# Tuning an antibody against an archaeal signal peptidase I

Our target is an archaeal protein annotated as signal peptidase I, possibly a single domain of it, and our binder is an antibody Fv.

Target sequence: MEVLKGNFNEGNEKHRGWIIGHFIDEKSPFHSKDFEIKWGRYKKGDSKISIGKNLKSETLTIMIHGRLKIIFPEYKKTFILDKEGDYLFFPKNISHSWVAEEDCMIIGIRWPSIPNDQKIV

Starting design: VH: EVQLVESGGGLVQPGGSLRLSCAASGFTFSNYWMSWVRQAPGKGLEWVANILTSGRFTYYLDSLKGRFTISRDNAKNSLYLQMNSLRAEDTAVYYCARQAGGVMGALDPWGQGTLVTVSS VL: DIQMTQSPSSLSASVGDRVTITCRASQGIYDNLAWYQQKPGKAPKLLLYAASSLQSGVPSRFSGSGSGTDFTLTISSLQPEDFATYYCQQYDDFDYTFGQGTKVEIK

Backbone model:
Amino acid sequence: MEVLKGNFNEGNEKHRGWIIGHFIDEKSPFHSKDFEIKWGRYKKGDSKISIGKNLKSETLTIMIHGRLKIIFPEYKKTFILDKEGDYLFFPKNISHSWVAEEDCMIIGIRWPSIPNDQKIV
Amino acid sequence: EVQLVESGGGLVQPGGSLRLSCAASGFTFSNYWMSWVRQAPGKGLEWVANILTSGRFTYYLDSLKGRFTISRDNAKNSLYLQMNSLRAEDTAVYYCARQAGGVMGALDPWGQGTLVTVSS
Amino acid sequence: DIQMTQSPSSLSASVGDRVTITCRASQGIYDNLAWYQQKPGKAPKLLLYAASSLQSGVPSRFSGSGSGTDFTLTISSLQPEDFATYYCQQYDDFDYTFGQGTKVEIK
Repeated sequence: MEVLKGNFNEGNEKHRGWIIGHFIDEKSPFHSKDFEIKWGRYKKGDSKISIGKNLKSETLTIMIHGRLKIIFPEYKKTFILDKEGDYLFFPKNISHSWVAEEDCMIIGIRWPSIPNDQKIV
Repeated sequence: EVQLVESGGGLVQPGGSLRLSCAASGFTFSNYWMSWVRQAPGKGLEWVANILTSGRFTYYLDSLKGRFTISRDNAKNSLYLQMNSLRAEDTAVYYCARQAGGVMGALDPWGQGTLVTVSS
Repeated sequence: DIQMTQSPSSLSASVGDRVTITCRASQGIYDNLAWYQQKPGKAPKLLLYAASSLQSGVPSRFSGSGSGTDFTLTISSLQPEDFATYYCQQYDDFDYTFGQGTKVEIK
């Protein structure tokens, strides 16, 4: 049994903040096809420029601190996550984007973790 | 340098149609939400429409829905406003504008505008 | 939709005066507010975004404050080139709205 300790604020640039999922080396304990996890640290003004959707996976976003606006163009709706523990779940095939309205830290979770599941809309 | 240049304004009869164009340069056009804003003579600014990066999603001032259509051609770095069933109250200078952060946000820069006159 | 009410509609001031313009939103918009300056015959120019962030190239005598529903644009020492109409604009939702404008006249 191997116990690992580390800090996700360091060395996670290779997968743009995604720290667990199918894209991690299969020998790593952080490889998984069941889910993927993002350690999302954003600066005020950072945004997801492309409108995109996940074809098969579902998404849960958890706010740690800051303020994040999540944008759903198809429904003409936005949601603000701005308190510790605020979350937003959305199912597969939903067009979305986001903008950080303050410096923020979020945890993003998608399941299952599937190669090539994201489509730009 | 970032530039937006509107064209296509002119004199048109009530009930007529007109298509405005906005040529963009100096930035990656396809990465930015875009807007049309108008200003009637002697009046304030009035938002007309927004369009997102792909052009698939559009939003309009409620009173203009069904008459005005915003569109974009990312290959040509161009934004358009098709105006149908024009009325005298549509007389205004029409500005195209970039959403400065690429997404929902403040407008910078603006074009110099193109005048549309709808005369009875 | 979100209504934006500016006050005053016009004002007169002397060079060197401190000028304050207010903008009120009909519902909370966080800090999703921009200020524009427009001179006669010209396109609007962005002064401030995110309620208080100064746009590049804008003189430091312009400042903004507020969040939620109440916002203020301040010109700390009015200059002759500041004779213009000023607009606030919300971008909290998909349908943007502008205030009616405030005309600032010298003397």

Every structure here is computed rather than measured, as is every gain, loss or tie in binding. HC and LC mark the antibody's heavy and light chains, numbered sequentially rather than by an antibody scheme.

The starting design lays CDR-H2 across a mostly nonpolar patch of the target: HC Leu52 touches Ile51 and Pro73, HC Phe57 meets Pro73, Glu74 and Val121, and HC Tyr59 hydrogen-bonds to the Pro73 backbone. HC Trp33 and LC Phe94 both rest on target Ile71, while CDR-H3 reaches target Ser47, Thr78 and Val99. Salt bridges join LC Asp31 to target Arg67 and LC Asp95 to target Lys76.

Each variant is built on, and compared with, the best design so far, called the reference.

## 1. LC Y30L

If we introduce LC Y30L, the prediction is looser binding. In CDR-L1, tyrosine lies against target Arg67 and Ile80, whereas leucine reaches only Ile80. HC Val103 also loses touch with target Ser47. A broad ring probably suits arginine's flat guanidinium group better than a short, branched chain does. Tyrosine stays.

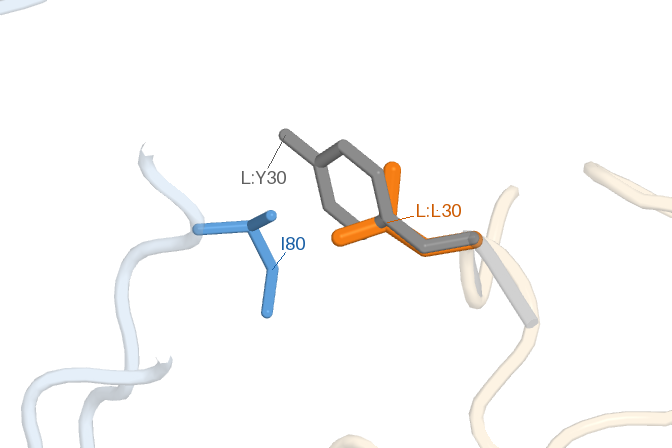
LC Y30L beside target Ile80, with the old binder laid onto the new pose, the old side chain in gray, the new in orange and the target in blue. Dashes in these pictures mark polar contacts in a single prediction; a bond that most other predictions lack is treated as absent in the text.

## 2. HC L52W

The HC L52W variant is predicted to engage the target far less strongly than the reference does. Leucine sits against target Ile51 and Pro73, but with tryptophan the complex cannot be modelled reliably. The large indole may simply not fit, and we keep leucine.

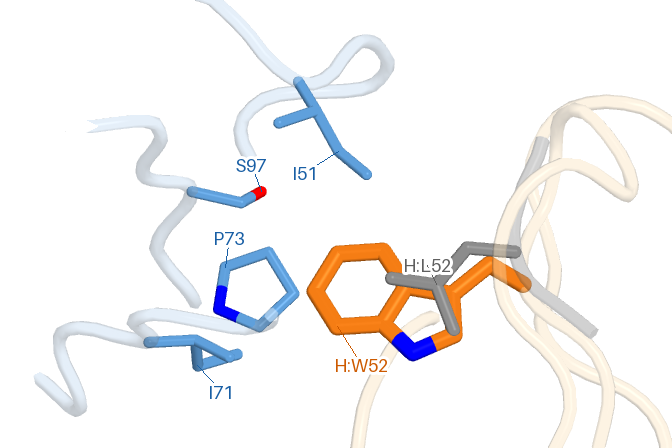
HC L52W with target Ile51, Ile71, Pro73 and Ser97.

## 3. HC Y59D

Carrying HC Y59D, the binder is expected to attach far less firmly. Tyrosine bonds to the target's Pro73 backbone and leans on its Lys76. The variant has no dependable pose, but aspartate plausibly falls short because it has little reach and cannot donate that hydrogen bond. The swap is dropped.

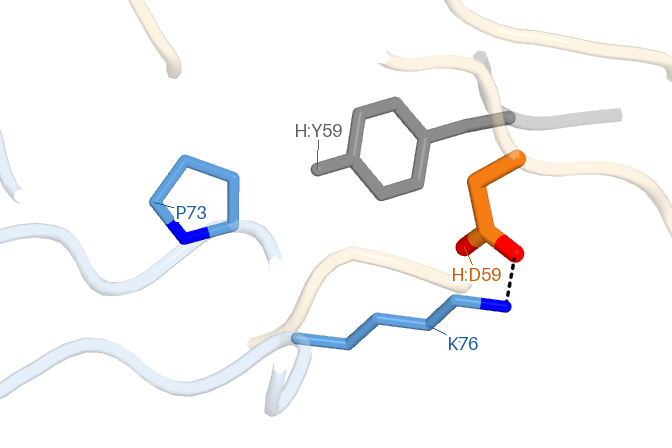
HC Y59D with target Pro73 and Lys76.

## 4. HC F57L and LC D95L

Judged against the reference, HC F57L with LC D95L confers greatly diminished predicted binding. The pair removes a ring from target Pro73, Glu74 and Val121, along with the CDR-L3 charge that pairs with target Lys76. No trustworthy pose emerges, and we cannot tell how much each swap contributes. Neither is kept.

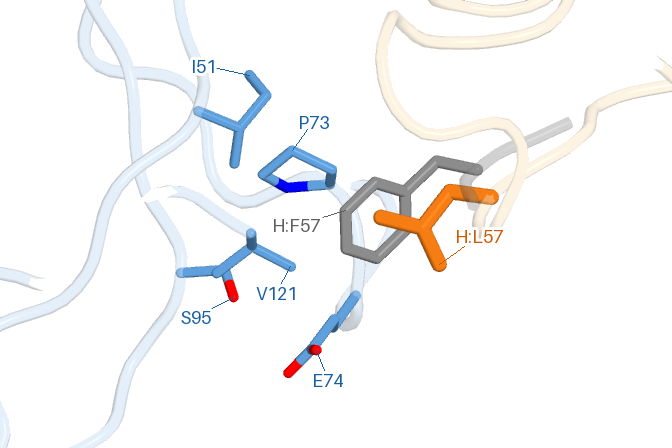
HC F57L with target Ile51, Pro73, Glu74, Ser95 and Val121.

## 5. HC G101R

Following HC G101R, computed affinity increases. This CDR-H3 glycine only grazes target Ser47, whereas arginine stretches over target Val99 to form a salt bridge with target Glu101. Those gains apparently outweigh the nearby positive charge of target Lys69. This variant becomes the reference.

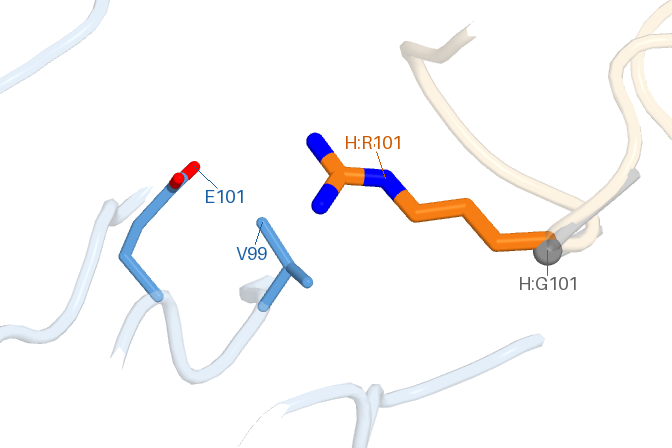
HC G101R with target Val99 and Glu101.

## 6. HC L52T

Per the model, HC L52T probably impairs recognition of the target. Threonine retains leucine's contact with target Ile51 but misses Pro73. Elsewhere, HC Phe57 picks up target Ser95 and HC Met104 picks up target Ile71, while HC Val103 leaves target Ser47. The smaller, more polar side chain may cover this patch less well, so leucine remains.

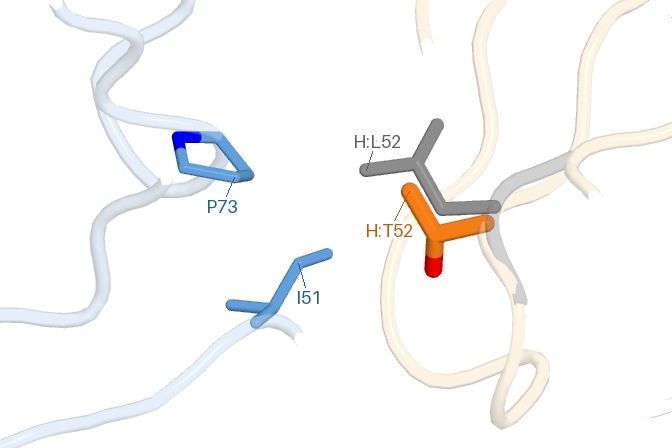
HC L52T with target Ile51 and Pro73.

## 7. HC R101K

If we introduce HC R101K, we see looser predicted binding. Lysine preserves the charge but makes no lasting contact, giving up target Val99 and Glu101. Arginine's extra reach and forked hydrogen-bonding tip seem to matter, and it stays.

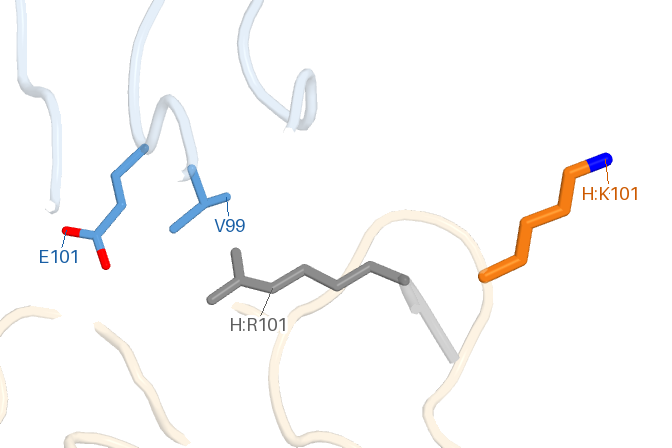
HC R101K with target Val99 and Glu101.

## 8. HC R56Y

The HC R56Y variant engages the target less strongly than the reference in the model. Both side chains touch target Val121 from CDR-H2, so the local contact doesn't explain the drop. Farther off, LC Asp92 loses its salt bridge and backbone hydrogen bond to target Lys69, which bonds to LC Asn32 instead. HC Phe57 and HC Tyr59 gain some packing, but the swap is set aside.

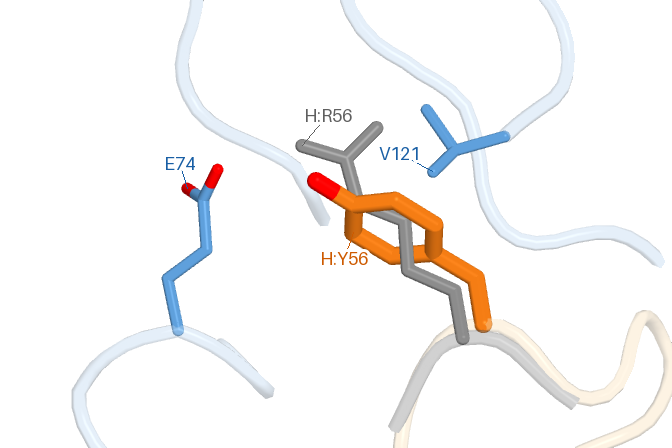
HC R56Y with target Glu74 and Val121.

## 9. HC R101L

Carrying HC R101L, the binder is predicted to attach much less firmly. Leucine merely brushes target Gly45, Ser47 and Val99, and cannot replace the salt bridge to target Glu101. LC Tyr30 also comes away from target Arg67 and Ile80, suggesting that the disturbance spreads to the light chain. We keep arginine.

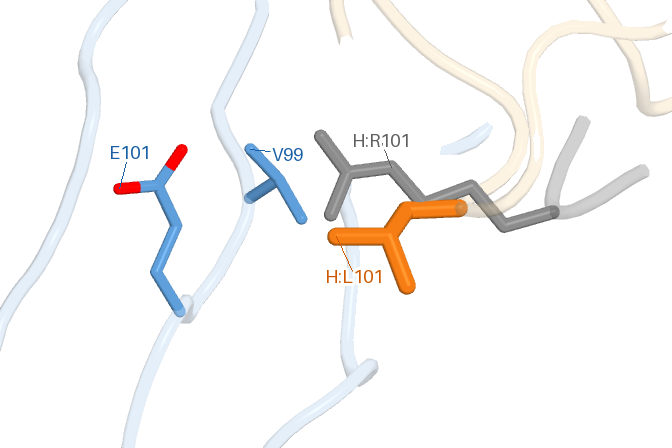
HC R101L with target Val99 and Glu101.

## 10. HC Y59Q

Judged against the reference, HC Y59Q confers diminished computed binding. Glutamine still rests on target Lys76 but lacks the bond to the target's Pro73 backbone. Among other shifts, HC Trp33 leaves target Ile71, LC Asp31 loses its bridge to target Arg67, and LC Tyr30 trades target Ile80 for Glu101 and Glu102. Tyrosine may help seat the whole antibody, and it is retained.

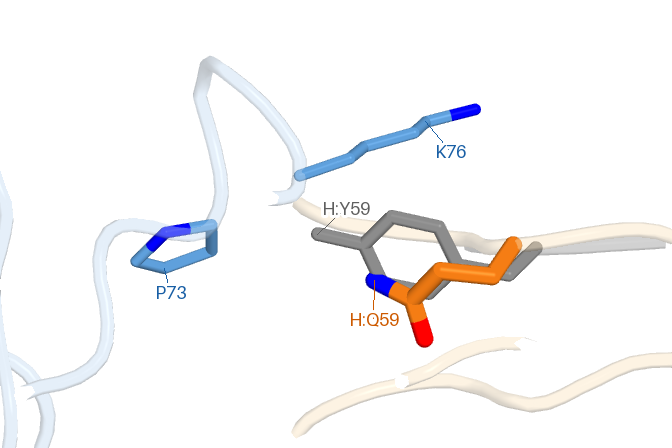
HC Y59Q with target Pro73 and Lys76.

## 11. LC N32H

Following LC N32H, predicted affinity increases. The CDR-L1 asparagine hardly reaches target Lys69 and Glu101, while histidine both presses against that glutamate and hydrogen-bonds to it. HC Tyr59 also settles onto target Pro73. These gains seem to outweigh LC Asp92 losing its bonds to target Lys69. The swap joins HC G101R in the reference.

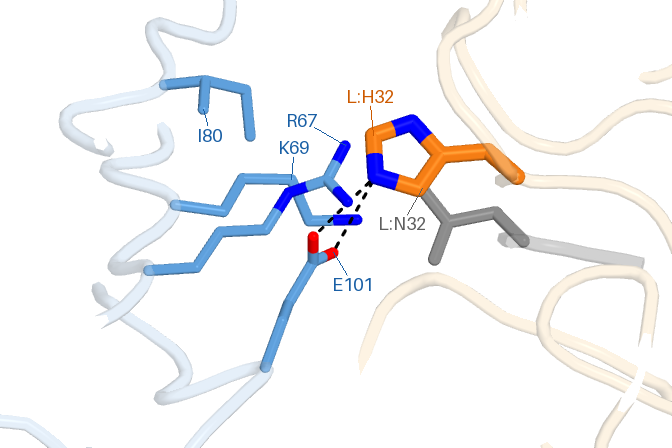
LC N32H with target Arg67, Lys69, Ile80 and Glu101.

## 12. LC S53E

Per the model, LC S53E probably leaves recognition about as it was. In CDR-L2, serine's glancing contact with target Lys44 becomes a salt bridge, while HC Tyr59 loses its packing against target Pro73. The changes may cancel, or the charge pair may barely repay the cost of shedding water. Serine stays.

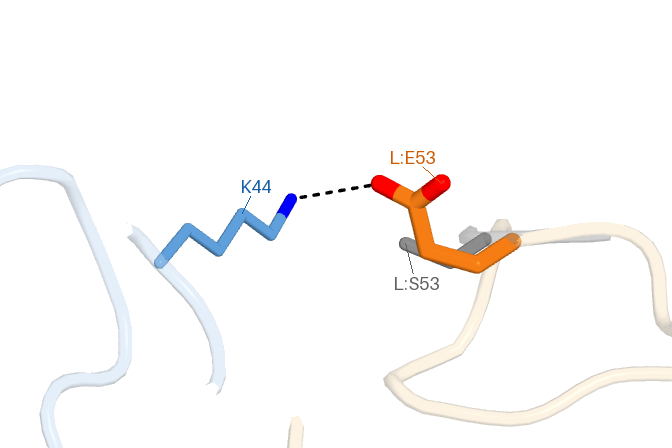
LC S53E with target Lys44.

## 13. HC R56I

If we introduce HC R56I, computed binding holds roughly steady. Isoleucine touches target Val121 just as arginine does, suggesting that the charge adds little here. The reference is unchanged.

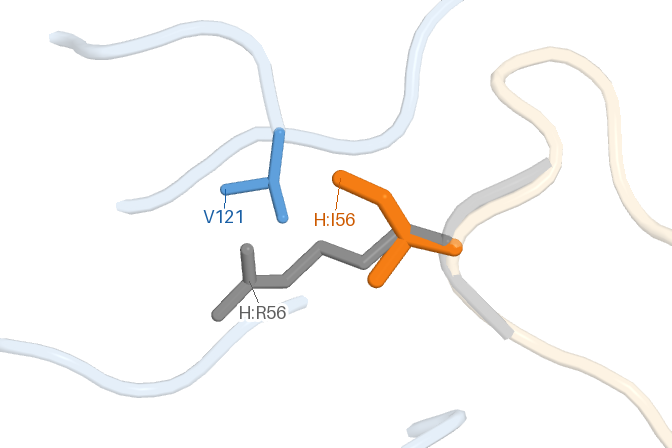
HC R56I with target Val121.

## 14. HC V103T and LC Y30W

The variant combining HC V103T and LC Y30W is predicted to engage the target more strongly than the reference does. In CDR-H3, threonine gives up valine's contact with target Val99 and finds no stable replacement. LC Tyr30 by now touches only target Ile80, whereas tryptophan spans target Arg67, Ile80 and Asp82. The wider ring is a plausible explanation, but neither swap is tested alone, so the credit belongs to the pair. Both are carried forward.

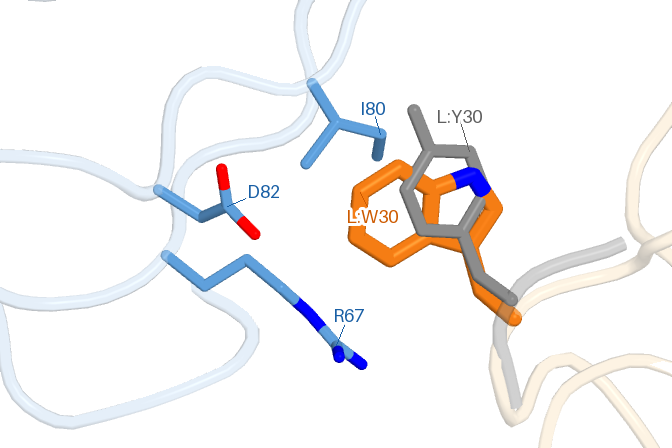
LC Y30W with target Arg67, Ile80 and Asp82.

## 15. HC L52T

Carrying HC L52T on this newer background, the binder is expected to attach with about equal firmness. Threonine again keeps target Ile51 and loses Pro73, but this time HC Trp33 also reaches target Ile51. That may compensate, showing how a swap's cost can depend on its surroundings. We keep leucine.

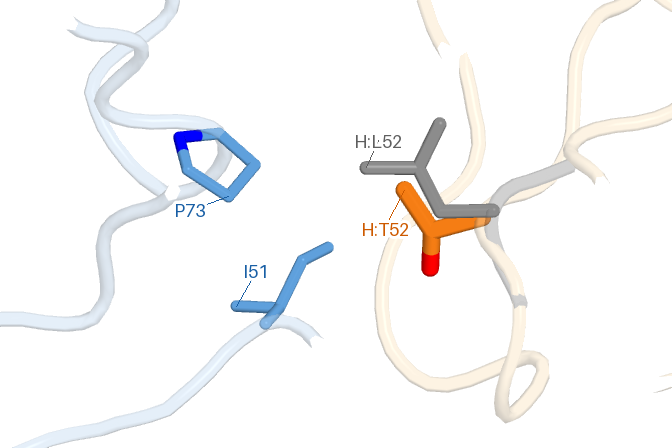
HC L52T beside target Ile51 and Pro73.

## What this target wants from a binder

The best design is variant 14, which carries HC G101R, HC V103T, LC Y30W and LC N32H. Its interface is confidently modelled, and its predicted binding is far better than the starting design's.

Final design: VH: EVQLVESGGGLVQPGGSLRLSCAASGFTFSNYWMSWVRQAPGKGLEWVANILTSGRFTYYLDSLKGRFTISRDNAKNSLYLQMNSLRAEDTAVYYCARQARGTMGALDPWGQGTLVTVSS VL: DIQMTQSPSSLSASVGDRVTITCRASQGIWDHLAWYQQKPGKAPKLLLYAASSLQSGVPSRFSGSGSGTDFTLTISSLQPEDFATYYCQQYDDFDYTFGQGTKVEIK

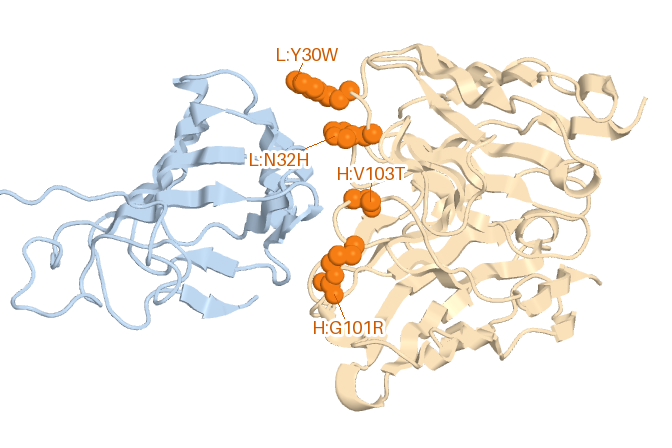
The final complex, with the target in pale blue, the binder in pale orange and side chains that differ from the start as orange spheres.

The predictions favor nonpolar cover over target Ile51, Ile71 and Pro73, supplied by HC Trp33, Leu52, Phe57 and Met104 together with LC Phe94. At its edge, HC position 59 does best with tyrosine bonding to the target backbone, while LC Asp31 and Asp95 pair with target Arg67 and Lys76.

They also favor polar side chains able to reach target Glu101: histidine at LC 32 and arginine at HC 101, although the arginine's salt bridge is not evident in the final model. A broad aromatic suits LC 30, with tryptophan favored in the company of HC Thr103.

The swaps to avoid are tryptophan at HC 52, aspartate or glutamine at HC 59, lysine or leucine at HC 101, leucine at LC 30, and paired leucines at HC 57 and LC 95. Threonine at HC 52 is neutral at best, and HC 56 tolerates isoleucine but not tyrosine in the backgrounds tried. An added salt bridge to target Lys44 brings no clear predicted benefit.